# Mutations in a minibinder against acylphosphatase

The target is an acylphosphatase from the Terrabacteria group. The site is a patch of β-sheet, including one strand available for backbone pairing, together with part of a neighbouring helix.

Target sequence: MKAFKGTVRGRVQGVGFRYSTRDVAIRLGLHGWVRNTPDGAVSVFAQGEEVAIDRFLEYLQEGPRVARVDAVMVDVVDIDLTLDRFEIR

Starting binder, 64 residues: MNSLSILIQKIPDEKTGRTYTWITEFRRNEDGTYEPSAYRDGGPKITLSEAEAEEAAAIHEALR

Computed backbone of the complex, before any changes:
Amino acid sequence: MKAFKGTVRGRVQGVGFRYSTRDVAIRLGLHGWVRNTPDGAVSVFAQGEEVAIDRFLEYLQEGPRVARVDAVMVDVVDIDLTLDRFEIR
Amino acid sequence: MNSLSILIQKIPDEKTGRTYTWITEFRRNEDGTYEPSAYRDGGPKITLSEAEAEEAAAIHEALR
Repeated sequence: MKAFKGTVRGRVQGVGFRYSTRDVAIRLGLHGWVRNTPDGAVSVFAQGEEVAIDRFLEYLQEGPRVARVDAVMVDVVDIDLTLDRFEIR
Repeated sequence: MNSLSILIQKIPDEKTGRTYTWITEFRRNEDGTYEPSAYRDGGPKITLSEAEAEEAAAIHEALR
């Protein structure tokens, strides 16, 4: 089990990024959350199996087709045992 | 004390119009030493100079 907190910057708000991210996280069996930030980024917390986390990080680098991802900042963090789903916040 | 942060950048090559992925890993060892490394996606890891590592760390913090 691994967990990370990430920030995705680029043309990432208003392009369906949060909904696409939730769909992918659910398919990978990940728990966490995704939200827009006031400064134009997408913030995400994800936890789960190492392989699933790696695949999720690959997804975040692309996003949905209309998105343009310029950077992804990742901090490896501790598991948050209070999370039992993946939600949009 | 061990920690890992990662900066993934999509770098445009203005001459070709393509982008490539540049990945910087910031690993802090238990003894307090800091061994940043970087690589182009699909390429070998390289060791960053102290100046390059400081610049990459500042970018990560600013964009976080």

All structures and binding effects here come from computation, not from measurement.

In the starting model, the binder's first strand runs alongside the target's, with binder L4, I6, I8 and K10 forming backbone hydrogen bonds to target V76, V74, V72 and D70, respectively. The end of the binder's helix also meets the site. Each mutant is built on and compared with the parent, the best design up to that point. Residues belong to the binder unless marked as the target's.

1. L7F/H60W/R64Y puts aromatic residues in place of L7 and H60, which rest on target M73, and R64, which forms a salt bridge with target D75. The combination is a large predicted loss for binding. No reliable binding position emerges. Three bulky rings may crowd target M73, and tyrosine cannot keep the salt bridge, but these effects cannot be separated.

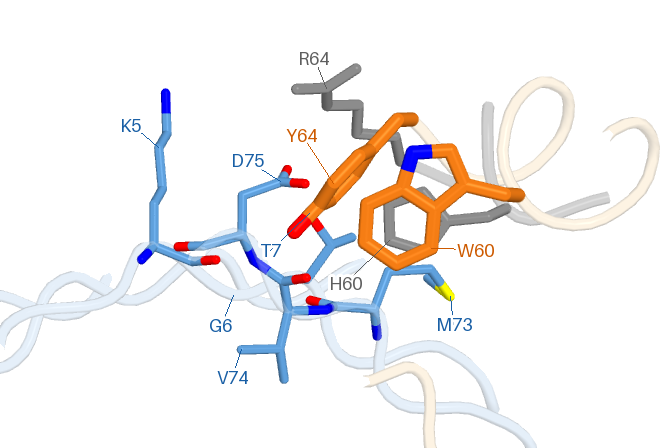
R64Y and H60W, laid onto the parent's pose near target M73, V74 and D75, with old side chains gray, new ones orange and target residues blue. Here and below, any dashes link polar atoms that lie close in one sampled model; only those that persist from model to model count as bonds in the text.

2. L4I/L63I/R64P alters L4, which lies against target V76; L63, which touches target R9 and M73; and R64, the partner of target D75. This mutant is expected to bind less tightly than the parent. Its placement on the target is uncertain. Isoleucine and proline could distort the end of the helix, and the positive charge is gone.

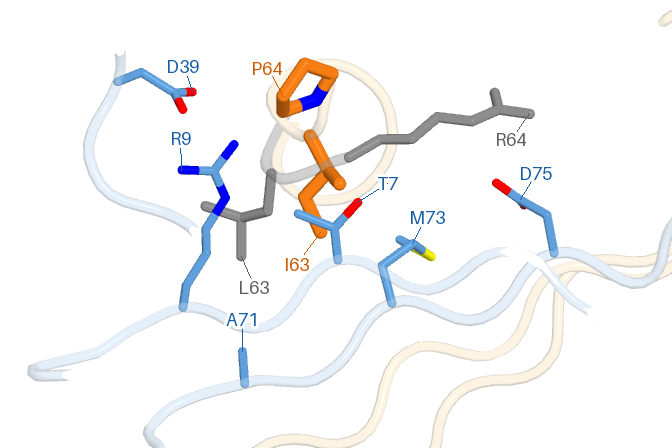
L63I and R64P beside target R9, M73 and D75.

3. I8G removes a side chain that sits against target Q61 and V72. The model says it greatly weakens the interface. The binder can no longer be placed with confidence, probably because glycine both gives up nonpolar contact and makes the middle of the pairing strand more flexible.

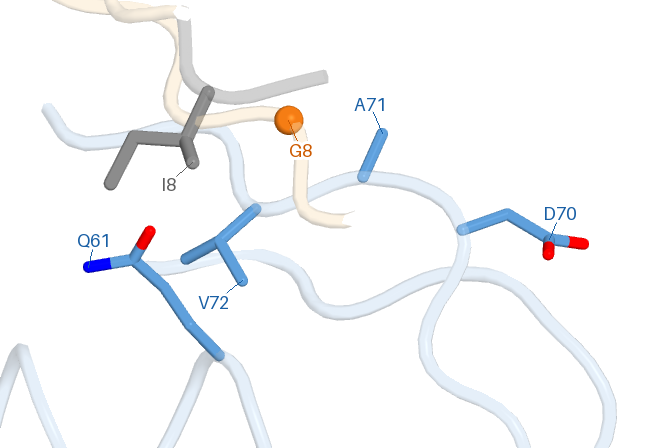
I8G with target Q61, D70, A71 and V72.

4. S5D/Q9E/L63M changes S5, which hydrogen-bonds to target D75; Q9, which grazes target D70 and A71; and L63, which leans on target R9 and M73. With these mutations, the binder's hold is predicted to loosen. The new contacts are uncertain. Two added carboxylates near target aspartates suggest charge repulsion, though L63M may also contribute.

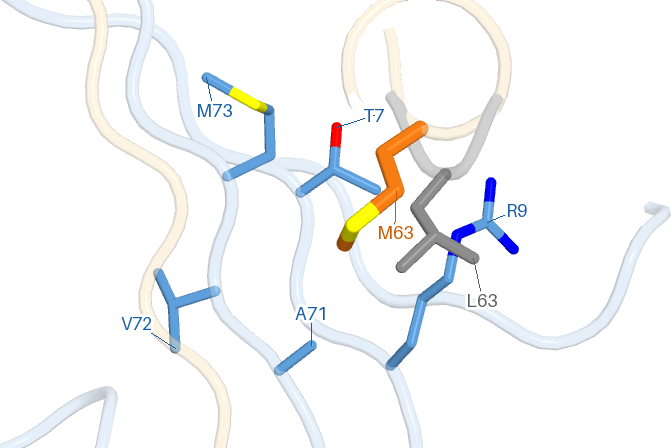
L63M near target T7, R9 and M73.

5. L4V shortens the loop residue that contacts target V76 through both backbone and side chain. It is predicted to weaken binding. V4 keeps the backbone hydrogen bond but loses the packing, so leucine's extra reach appears to matter.

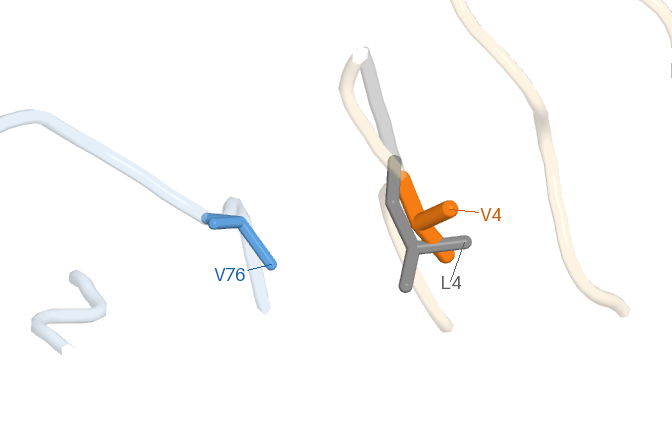
L4V next to target V76.

6. L4M/K10N/H60W replaces L4 on target V76, H60 on target M73, and K10, which hydrogen-bonds to target Q61, lies along target D70 and forms a salt bridge with target E62. The computed result is a large loss for binding. The model settles on no dependable arrangement. Short, neutral asparagine cannot reproduce lysine's charge pairing, which is one plausible cause among the three changes.

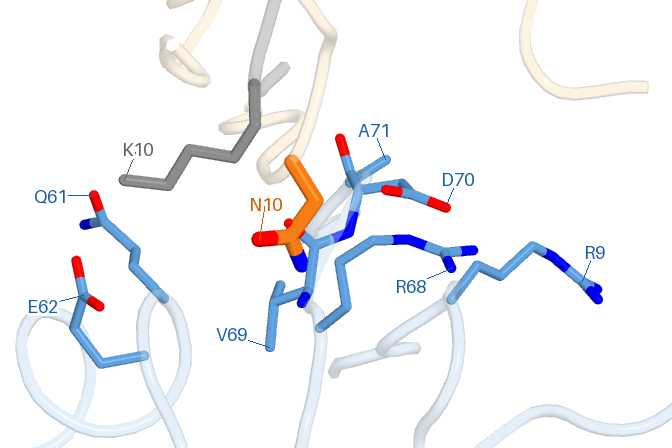
K10N, laid onto the parent's pose, with target Q61, E62 and D70.

7. S5G/I8N/Q9D changes the hydrogen-bond partner of target D75, the isoleucine against target Q61 and V72, and the glutamine brushing target D70 and A71. The mutant is expected to bind far less tightly than the parent. Its position is unresolved. All three new residues are poor strand formers, so the pairing strand may be destabilized as well as losing a hydrophobic contact.

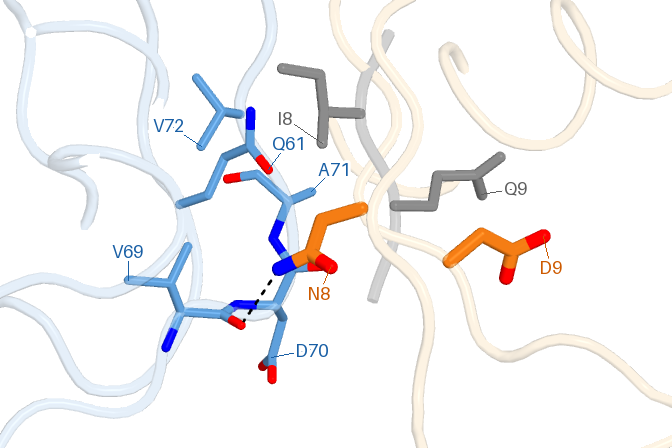
I8N and Q9D near target Q61, D70, A71 and V72.

8. G17K adds a side chain at a position in the binder's second strand that has no stable contact with the target. The model says it strengthens the interface, and this mutant becomes the parent. K17 makes no lasting contact either. Replacing glycine may steady the fold, or the positive charge may suit this acidic site from a distance.

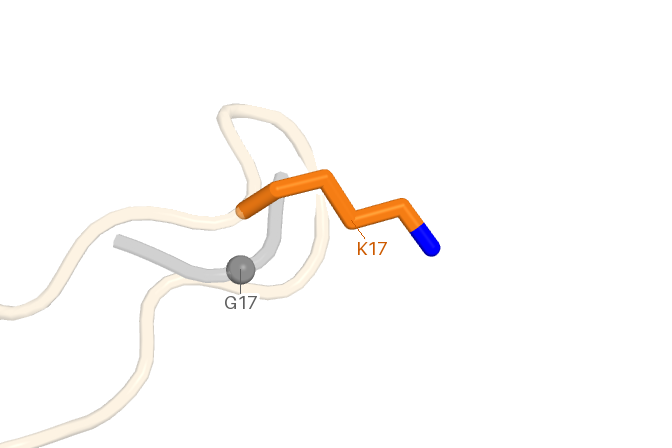
G17K, with no target residue near enough to show.

9. E25Y replaces another second-strand residue that does not consistently touch the target. With it, the binder's hold is predicted to loosen sharply. Y25 also stays off the target, but I6 loses its packing on target V74, and H60 loses a hydrogen bond to that residue's backbone, both present in the parent. This suggests an effect passed through the binder's fold.

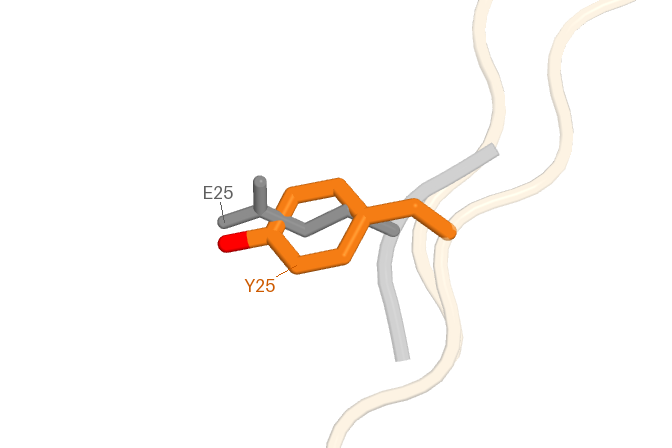
E25Y, with no target residue in drawing range.

10. S5Y/I8L/H60I changes S5, bonded to target D75; I8, against target Q61 and V72; and H60, which meets target M73 and V74. The set is predicted to weaken binding. The strand slips by two residues, so that L4, I6 and L8 now pair with target V74, V72 and D70. Y5 rests on target M73, L8 touches target Q61 and D70, I60 disengages, and L4 lets go of target V76. The new register seems a poorer fit, though no single mutation can be blamed.

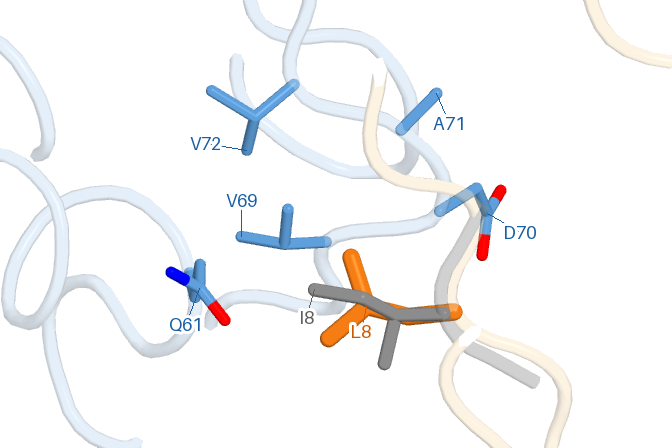
I8L near target Q61, D70 and V72, with the parent laid onto the mutant's pose.

11. Y20F removes a hydroxyl from a second-strand residue with no persistent target contact. It is a predicted loss for binding. F20 likewise has no regular partner on the target, and the contacts do not explain the result.

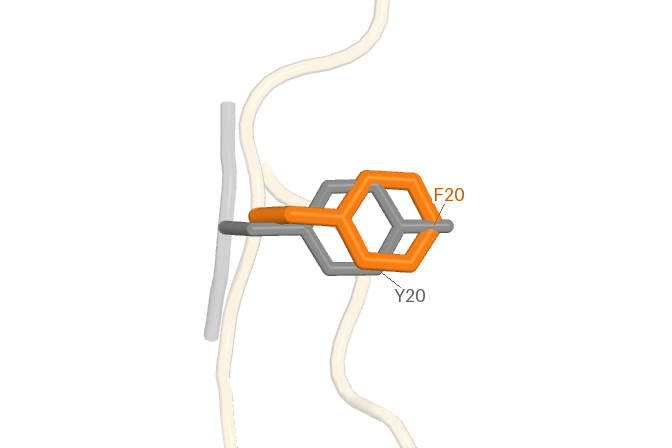
Y20F, with no target residue close enough to draw.

12. S5G/I6F/K10L alters S5 at target D75, I6 at target V74, and K10 at target Q61, E62 and D70. This mutant is expected to bind much less tightly than the parent. F6 keeps both contacts with target V74, but G5 only skims the surface. L10 retains its backbone bond and lies against target V69 and D70, without the salt bridge. H60 trades its hydrogen bond to target V74 for one to target D75, L4 loses its packing on target V76, and L63 loses its bond to target R9. The missing polar side chains at positions 5 and 10 are plausible causes.

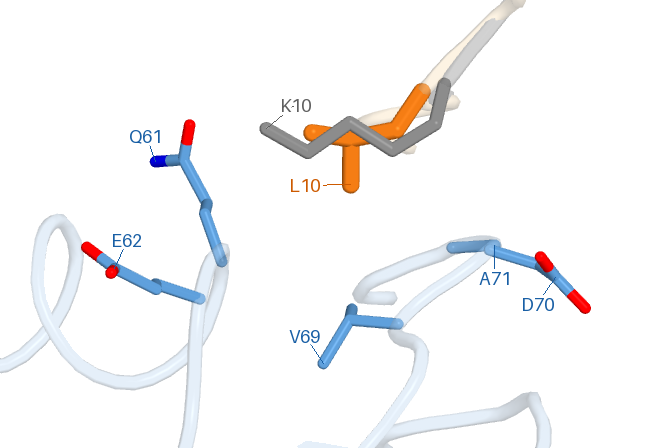
K10L with target Q61, E62, V69 and D70.

13. S37V changes a third-strand serine that makes no sustained contact with the target. The model says it strengthens the interface, so it joins G17K in the parent. V37 remains outside the interface, while K10 gains a hydrogen bond to the backbone of target Q61. Valine favors β-strands and may firm up the binder's sheet.

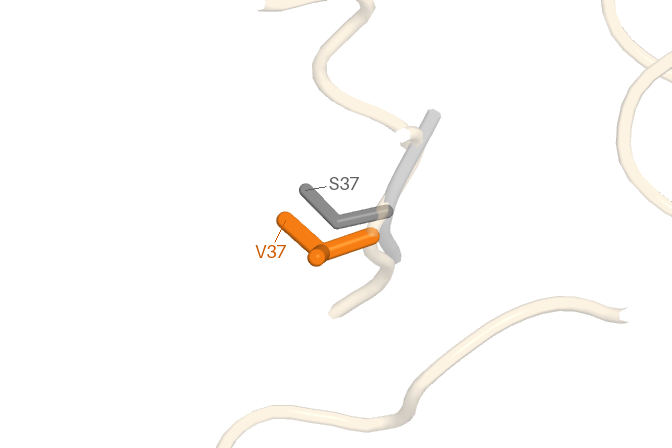
S37V, with no target residue near enough to appear.

14. R64E reverses the charge of the terminal residue paired with target D75. With it, the binder's hold is predicted to loosen greatly. The salt bridge disappears, and E64 merely brushes target R9. L63 comes away from target M73, and the hydrogen bond from K10 moves from the backbone of target Q61 to its side chain. Repulsion from target D75 probably unsettles the end of the helix.

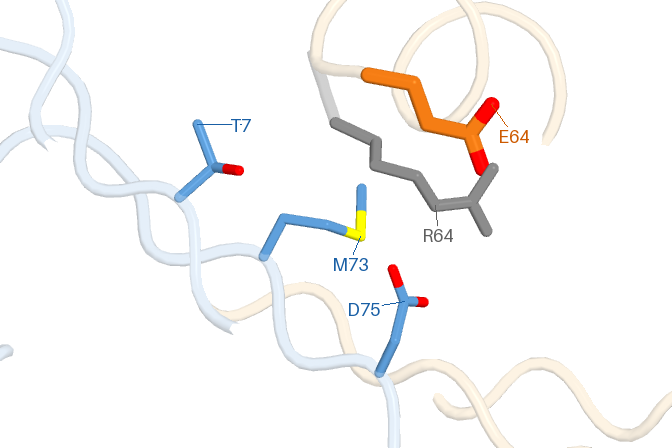
R64E beside target T7, M73 and D75.

15. Y39Q removes an aromatic ring from a third-strand position with no stable target contact. It is predicted to weaken binding substantially. Q39 does not engage the target either; S5 gains a hydrogen bond to the backbone of target V74, while K10 loses its bond to the backbone of target Q61. These shifts hardly explain so large an effect, and the tyrosine may instead support the binder's own fold.

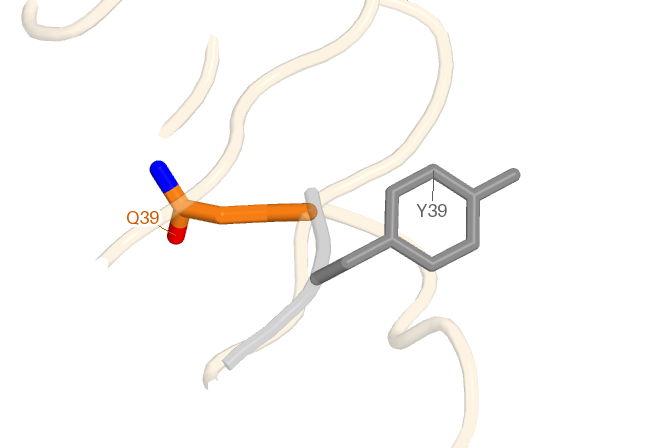
Y39Q, with the parent laid onto the mutant's pose and no target residue in range.

16. T33K/P36G/P44A changes two third-strand residues and a loop proline, none in regular contact with the target. Together they are a large predicted gain for binding and are carried forward. The new residues also stay off the target, so contacts offer no explanation. Removing prolines may relax the backbone, and lysine may complement the acidic site, but their shares are unknown.

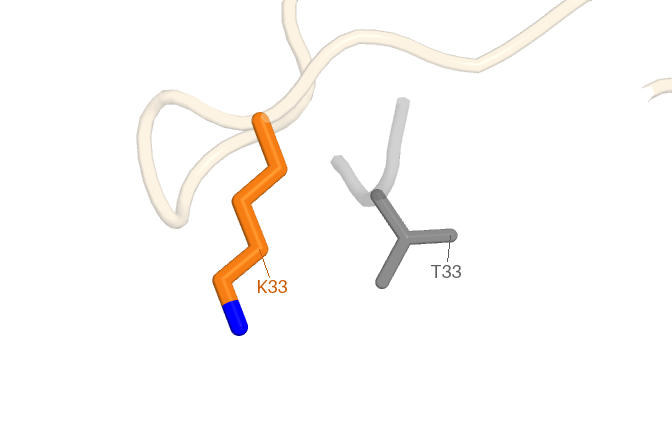
T33K, with the parent laid onto the mutant's pose and no target residue close enough to show.

The best design overall is G17K/T33K/P36G/S37V/P44A. Its interface is modelled with confidence, and it is predicted to bind far better than the starting binder.

Final sequence: MNSLSILIQKIPDEKTKRTYTWITEFRRNEDGKYEGVAYRDGGAKITLSEAEAEEAAAIHEALR

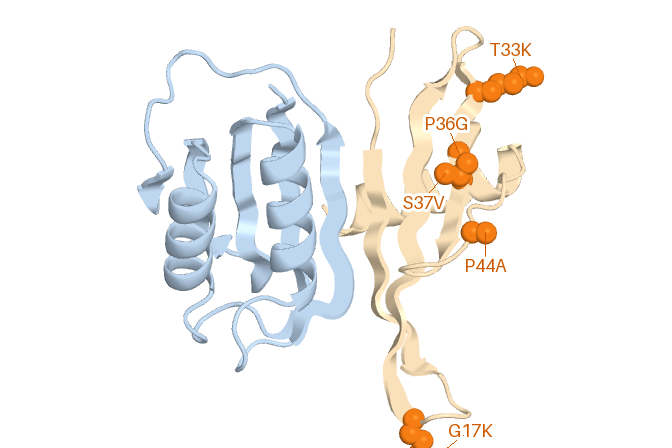
The final complex, with the target pale blue, the binder pale orange and side chains that differ from the start as orange spheres.

For this target, the predictions favor a binder strand whose positions 4, 6, 8 and 10 pair with target V76, V74, V72 and D70. They prefer leucine's reach at 4, a hydrophobic strand former such as isoleucine at 8, and lysine at 10 to meet target Q61 and E62. The best design also keeps a small hydrogen-bonding serine at 5 for target D75 and isoleucine at 6 against target V74. L7, H60, L63 and R64 gather around target M73, with the positive charge of R64 matching target D75. Among these positions, only 4, 8 and 64 are tested singly, so the other preferences are less certain.

The predictions disfavor glycine in the pairing strand, acidic residues facing the target's aspartates, and combinations that remove K10 or add large rings around target M73. Away from the interface, they favor keeping Y20, E25 and Y39. Every retained mutation also lies away from it, so the favored approach is to preserve the contact residues and refine the scaffold behind them.